# Mutating a minibinder against an EfeO-type cupredoxin-like protein

The starting design was an 85-residue minibinder that laid its β-strands against the strands and loops of its target, an EfeO-type cupredoxin-like domain-containing protein from a Myxococcales bacterium. All structures and binding effects here were computed, and none was tested experimentally.

Target: MRCLIFIFCLACTSPTPSPKDSNDNVQVEMPMALIQSSLGDAPVLEPGRLRVRRGQRVELRLKHAGATMHHHLHVLPPVDVKSRDPLQVLGALKPGESKTTMFQAPSQPGRYPIHCTSKDYTPGPCGVLWVE

Starting binder: MDIKELEKTDKFSIFDEETGKSKLVKARLVLEGDKVTIYDSNNEKIFIKGKVRSVSKQEELEFIVLAVDLDIDGETKKMELYIPI

Here is the predicted structure of the unmutated complex.
Amino acid sequence: MRCLIFIFCLACTSPTPSPKDSNDNVQVEMPMALIQSSLGDAPVLEPGRLRVRRGQRVELRLKHAGATMHHHLHVLPPVDVKSRDPLQVLGALKPGESKTTMFQAPSQPGRYPIHCTSKDYTPGPCGVLWVE
Amino acid sequence: MDIKELEKTDKFSIFDEETGKSKLVKARLVLEGDKVTIYDSNNEKIFIKGKVRSVSKQEELEFIVLAVDLDIDGETKKMELYIPI
């Protein structure tokens, strides 16, 4: 029960001995962000504000809960960046589809508009990727 | 960006980057230098005034973005105007 638990201390170190992973804290990446959002026929993400950390790996699952409309979604640079070229294509969603996109969050903090396009409506932002 | 004057009566989005919410409006938009004015197209009444912080264009997707500070009810609010072209 006391320190004669050097064997039990071995058992204690067994449950807690850090695999090399904890010994390499500096090499441990942030946990993946697992994010879900949905939109219906209106191009409005719910939730519409998706929070991630800069440089984080992101798994984004998008669901089309509507019956019509086709949505194409893109991540745009923050508005204070001169380029408007999409940084990440999130894909196309037909009614009833779910799509998972895996990407690395940008390294610069900011508000990254999520732009929805379609032949069925006037294109515009439908949400924001909030990079912290 | 080179766009310093623009007048358009059509649909465009007013986007709030803080909430991720946008609203599609149909109005007359006038850009003159760094001034933006939005008119109610039904009454031709000045609806909102503001200042433009930046102008950007995406040619392939055919839109212009105005980063704006809009004067709404005595408060300045940061918004973005997405204007199809």
């Amino acid at each position: 029960m006391r320190c004669l638990i050097f064997i039990f201390c071995l058992a204690c170190t067994s449950p807690t001995p850090s695999p090399k992973d904890s010994n390499d804290n500096v090499q441990v990446e942030m946990p993946m962000a697992l994010i879900q959002s949905s939109l219906g026929d209106a191009p409005v993400l719910e939730p519409g504000r998706l929070r991630v950390r800069r440089g984080q790996r992101v798994e984004l699952r998008l669901k089309h809960a509507g019956a019509t409309m086709h949505h194409h979604l893109h991540v745009l640079p923050p508005v204070d960046v001169k380029s408007r070229d999409p940084l990440q294509v999130l894909g196309a969603l037909k009614p009833g589809e779910s799509k998972t996109t895996m990407f690395q969050a940008p390294s610069q903090p900011g508000r990254y508009p999520i732009h929805c396009t379609s032949k069925d409506y006037t294109p515009g932002p439908c949400g924001v990727l909030w990079v912290e | 960006m080179d766009i310093k004057e623009l007048e358009k009566t059509d649909k465009f989005s007013i986007f709030d980057e803080e909430t991720g919410k946008s609203k599609l409006v149909k109005a007359r938009l006038v850009l003159e230098g760094d001034k933006v004015t939005i008119y109610d197209s039904n009454n031709e009444k000045i609806f909102i005034k503001g200042k433009v912080r930046s102008v950007s264009k995406q040619e392939e997707l055919e839109f212009i973005v105005l980063a704006v500070d809009l004067d709404i009810d005595g408060e300045t609010k940061k918004m973005e105007l997405y204007i199809p072209i």

The binder's aromatic F15, F63 and Y82 covered a patch formed by target P113, H115, P125 and G127. Binder E18 paired with target R111 and made a backbone hydrogen bond to target R49, while binder S22 hydrogen-bonded to the backbone of target P125. Elsewhere, binder S56, Q58 and V65 rested against target R84.

## Step 1: F15Y/T19E

Carrying F15Y/T19E, the binder was predicted to bind far worse than the starting design, and had no reliable pose. Binder F15 had lain against target P113, P125 and G127, while binder T19 only grazed the surface. A hydroxyl may suit that nonpolar patch poorly, though the new charge could also be responsible.

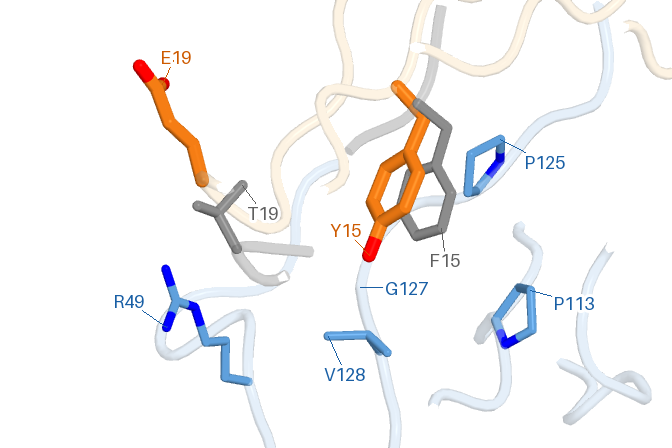
F15Y/T19E, with old side chains in gray, new ones in orange, and target R49, P113, P125, G127 and V128 in blue. Each close-up shows one of several predicted models, with close polar atoms joined by dashes; the text counts only contacts that most of the models share.

## Step 2: S22G/Q58D

The predicted outcome for S22G/Q58D was a large loss of affinity, with the binder's placement uncertain. Glycine removed the hydroxyl available to the backbone of target P125, and it tends to destabilize strands. Aspartate put a negative charge where glutamine had hydrogen-bonded to the target's acidic D85. Either could have hurt.

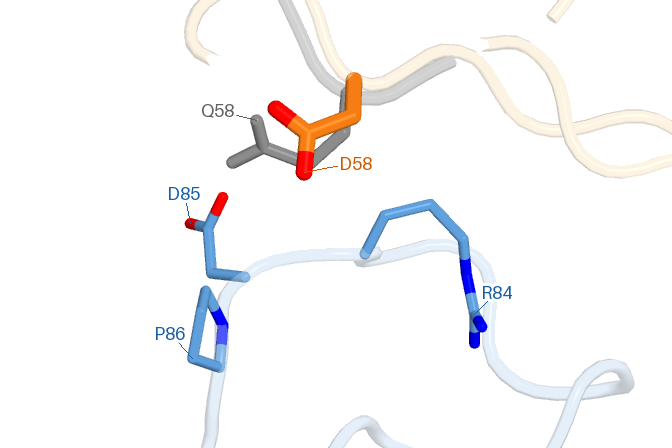
Q58D near target R84, D85 and P86, with the variant laid onto the earlier design's pose.

## Step 3: Q58Y

Engineered into the starting design, Q58Y greatly loosened modeled binding. The tyrosine gave up glutamine's contacts with target R84 and D85 and merely brushed target L76 through V79. Binder S56 and V65 also lost hold of target R84, and new salt bridges elsewhere apparently could not compensate.

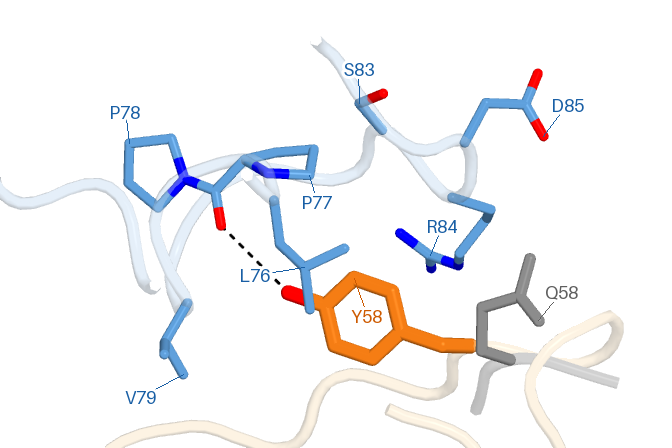
Q58Y with target L76 through V79 and S83 through D85.

## Step 4: S13N

For the S13N variant, predicted binding strength shrank sharply, and no dependable pose emerged. Binder S13, in the first strand, had only skimmed target P123, G124 and P125. The larger amide may have been hard to accommodate in this design, but such light contacts explain little.

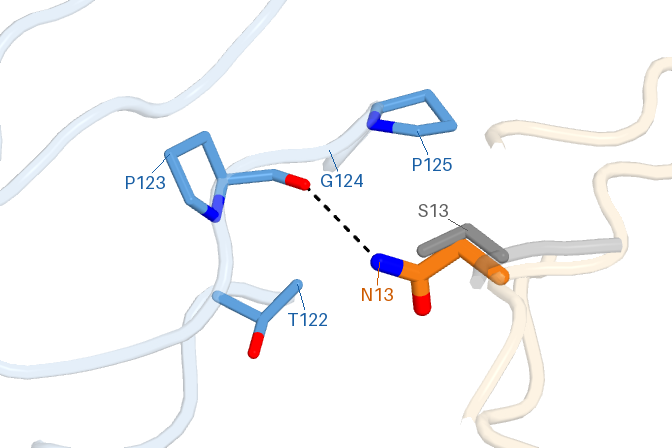
S13N beside target T122, P123, G124 and P125.

## Step 5: K21R

In the predictions, K21R appeared to boost binding, and the variant became the running best. The lysine in the binder's second strand had no steady partner. Arginine lay against target V44, hydrogen-bonded to the backbone of target L45 and formed a salt bridge with target E46. Since the charge was unchanged, the gain probably came from the reach and hydrogen-bonding capacity of its flat guanidinium group.

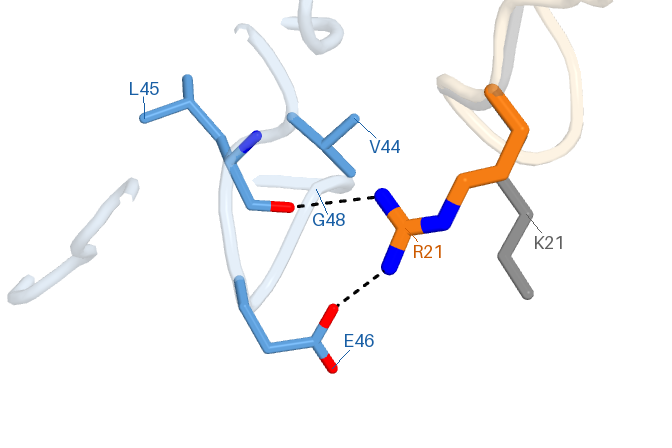
K21R with target V44, L45, E46 and G48.

## Step 6: E17P

The modeled complex bearing E17P was likely no tighter or looser than the running best, so the mutation was set aside. Proline leaned on target R111 as glutamate had, suggesting that this binder loop position did not need a charge. Other contacts shifted, including losses at target R84, with little net effect.

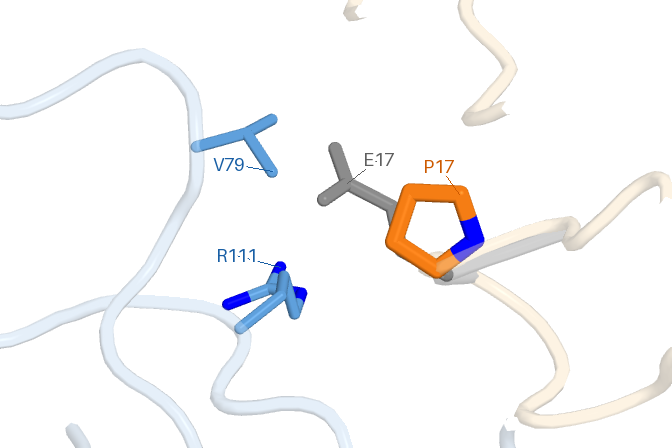
E17P with target V79 and R111.

## Step 7: E17I/S22L/S56Q

With E17I/S22L/S56Q, the binder was expected to bind far worse than the running best, and it could not be placed convincingly. Leucine cannot reproduce serine's side-chain hydrogen bond to target P125, which makes it a plausible cause. However, the other mutations altered residues touching target R111 and R84, and their effects were not separated.

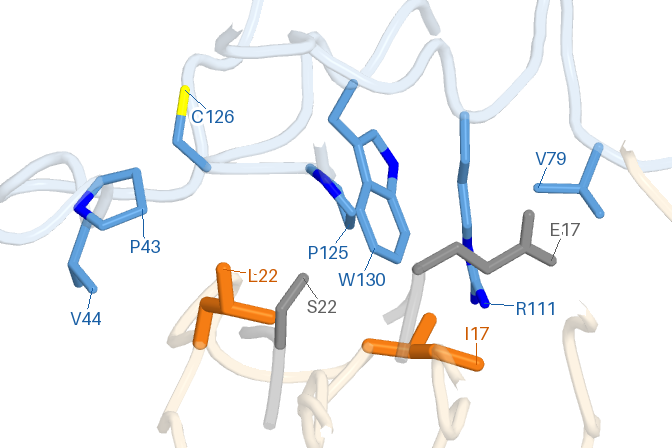
E17I and S22L among target residues including V44, R111, P125 and W130.

## Step 8: R21K/F63Y

The prediction for R21K/F63Y was a steep drop in affinity, without a trustworthy pose. The reversion removed the arginine that had engaged target V44, L45 and E46. Yet the starting design had docked with lysine, which suggests that the tyrosine hydroxyl also fitted badly where binder F63 had met target L76 and H115.

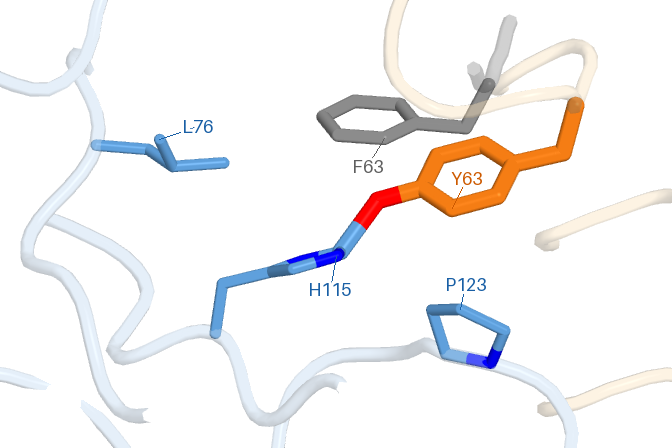
F63Y with target L76, H115 and P123.

## Step 9: E18I/Y82W

Introduced into the running best, E18I/Y82W severely weakened computed binding and left the pose unresolved. Isoleucine could not keep binder E18's salt bridge to target R111. Tryptophan may also have been too bulky for the spot binder Y82 had filled against target H115 and P125.

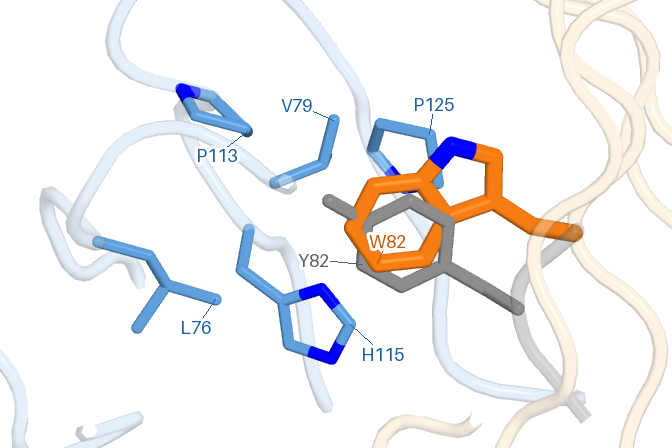
Y82W with target L76, V79, P113, H115 and P125.

## Step 10: K11S/E17P/F63E

For the K11S/E17P/F63E variant, predicted binding strength grew, and all three mutations were carried forward. Binder E63 still lay against target H115 but now hydrogen-bonded to it too, while binder L61 settled onto target L76 and H115. Contacts at binder positions 11 and 17 were unchanged. Giving the histidine a polar partner is the likeliest explanation, although F63E was never tried alone.

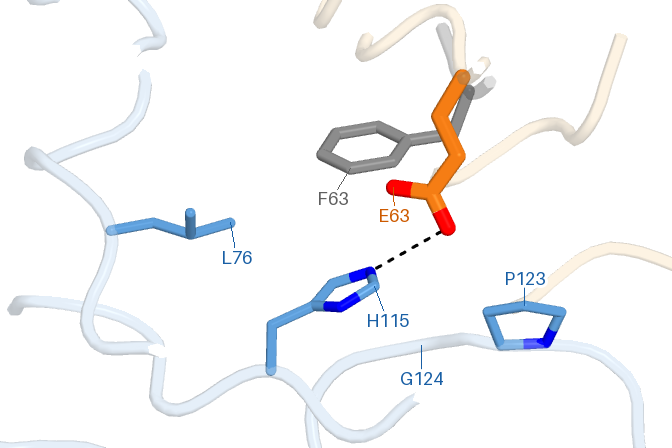
F63E with target L76, H115, P123 and G124.

## Step 11: S13N/L66I

The modeled complex bearing S13N/L66I was likely tighter, and this variant became the running best. Where serine had made only glancing contact, binder N13 hydrogen-bonded to the backbone of target T122 and P123. Binder position 66 had no steady target contact before or after.

The same S13N had been very costly in step 4. The intervening mutations, or L66I itself, may have positioned the strand so that the amide could find partners.

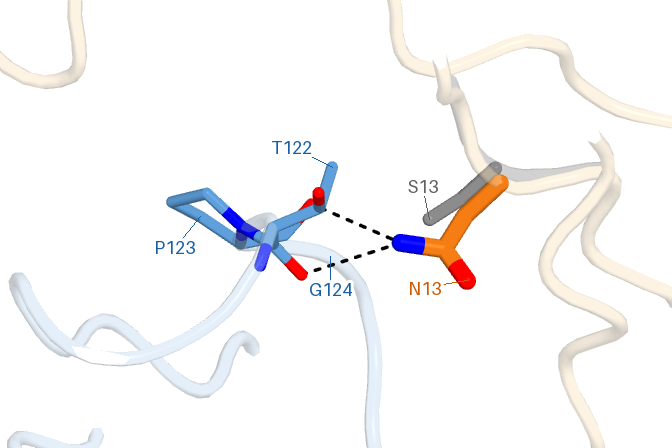
S13N beside target T122, P123 and G124.

## Step 12: Y82V

Y82V appeared to compromise predicted binding badly. In the binder's sixth strand, valine still touched target P125 but no longer reached target H115. Binder N13 also lost its hydrogen bonds to the target backbone, so the tyrosine ring probably helped seat the surrounding interface as well as filling space.

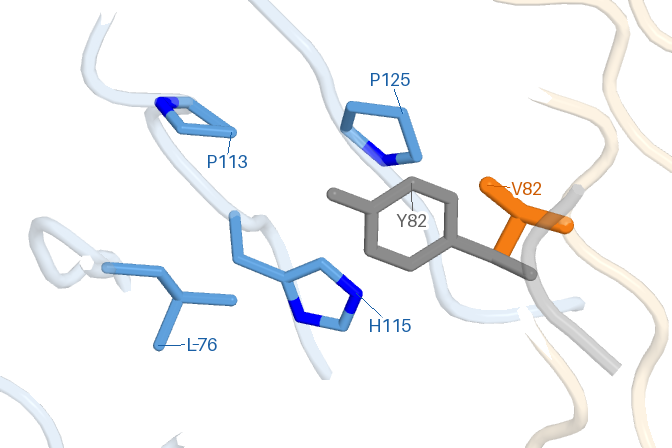
Y82V with target L76, P113, H115 and P125.

## Step 13: E18D/L61T/E63F

Carrying E18D/L61T/E63F, the binder was predicted to bind much more weakly than the running best. Binder D18 preserved the links to target R49 and R111. Threonine, however, lost leucine's contact with target H115, and phenylalanine touched that histidine without hydrogen-bonding to it. This points to a poorer fit around the histidine, without isolating one mutation.

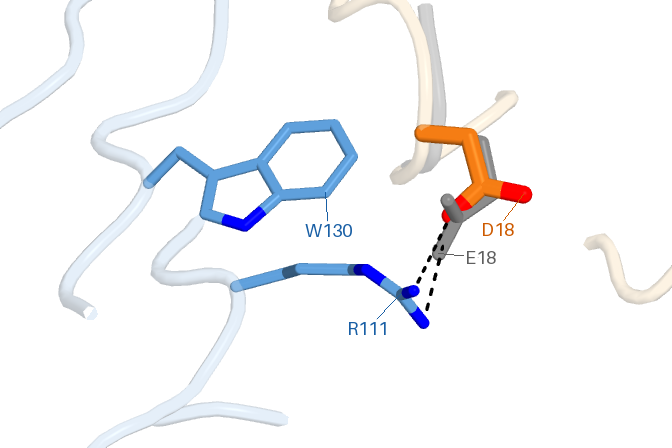
E18D with target R111 and W130.

## Step 14: E18K/L61W/E63M

The computed outcome for E18K/L61W/E63M was a large loss of affinity, with no credible docking arrangement. Lysine reversed the charge facing target R111, tryptophan added bulk where leucine had fitted against target L76 and H115, and methionine removed the histidine's carboxylate partner. Any of these could have contributed.

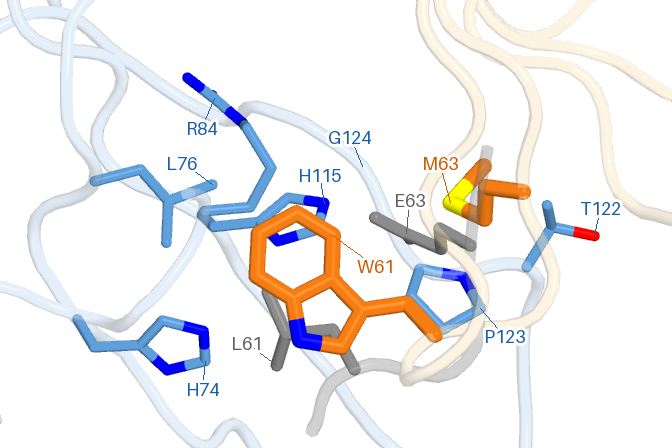
L61W and E63M among target residues including H74, L76, H115 and P123.

## Step 15: P17E

Engineered into the running best, P17E roughly preserved modeled binding, and proline was retained. Either residue rested on target R111. This mirrored step 6 and suggested that E17P had contributed little to the gain in step 10.

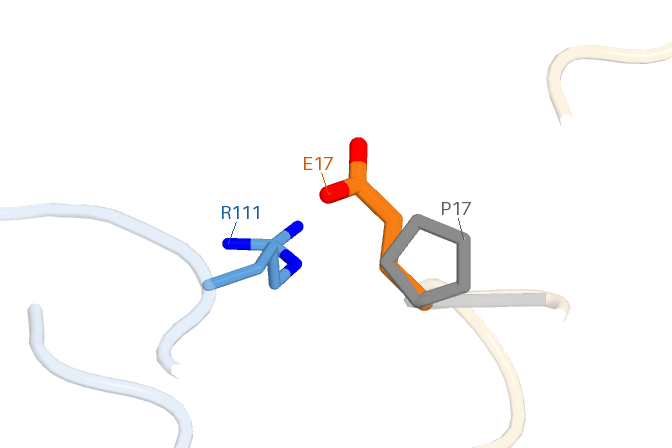
P17E beside target R111.

## Step 16: F15M/Y82M

For the F15M/Y82M variant, expected binding strength fell steeply, and no clear pose remained. The binder's rings had shared target P125, with binder F15 also covering target P113 and G127, and binder Y82 reaching target H115. Methionine is hydrophobic but flexible, so it probably could not replace a broad, rigid ring at one or both positions.

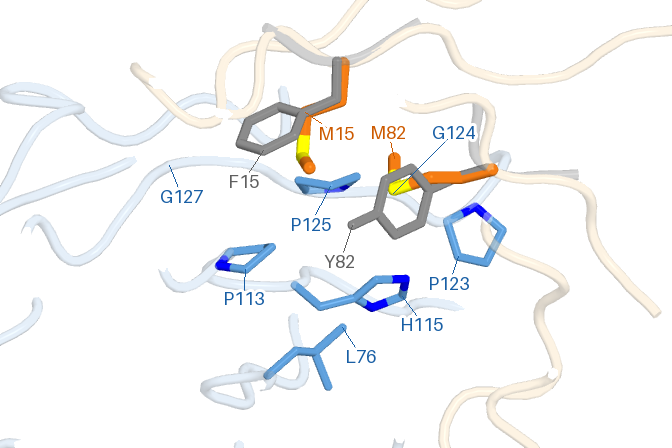
F15M and Y82M near target P113, H115, P125 and G127, with the variant laid onto the earlier design's pose.

## Step 17: T19Y/L61M

In the predictions, T19Y/L61M appeared to weaken binding, and it was dropped. Despite its size, binder Y19 only grazed target G48, R49 and V128, as threonine had. Binder M61 kept contact with target H115 but traded target L76 for H74 and P86. Branched leucine may fit there better, though the tyrosine could share the blame.

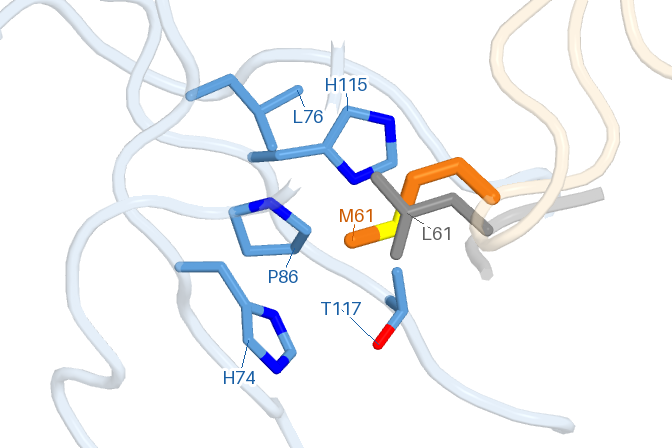
L61M with target H74, L76, P86, H115 and T117.

## The final design

The best design came from step 11 and carried K11S/S13N/E17P/K21R/F63E/L66I. It was predicted to bind far better than the starting design, with a confidently modeled interface.

Final binder: MDIKELEKTDSFNIFDPETGRSKLVKARLVLEGDKVTIYDSNNEKIFIKGKVRSVSKQEELEEIVIAVDLDIDGETKKMELYIPI

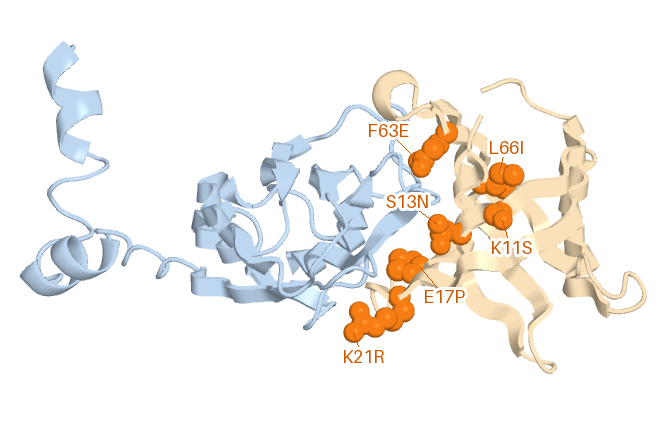
The final complex, with the target in pale blue, the binder in pale orange and side chains that differ from the start as orange spheres.

## What this target wants from a binder

The predictions favored aromatic rings at binder F15 and Y82, covering the target surface around P113, H115 and P125. Beside them, the preferred combination was leucine at binder position 61, against target L76 and H115, with glutamate at binder position 63 hydrogen-bonding to the histidine.

Around this center, the models favored well-matched polar side chains. These were arginine at binder 21 for target V44 through E46, an acid at binder 18 for target R111, serine at binder 22 for the backbone of target P125, and glutamine at binder 58 for target R84. Asparagine at binder 13 reached the backbone of target T122 and P123, but was favored only in the later sequence context. Binder position 17 accepted glutamate or proline.

The clearest things to avoid, judging by single mutations, were shrinking binder Y82 to valine and enlarging binder Q58 to tyrosine. The predictions also disfavored every variant that replaced binder F15 or S22, or removed the acid at binder 18, although those changes always came with others.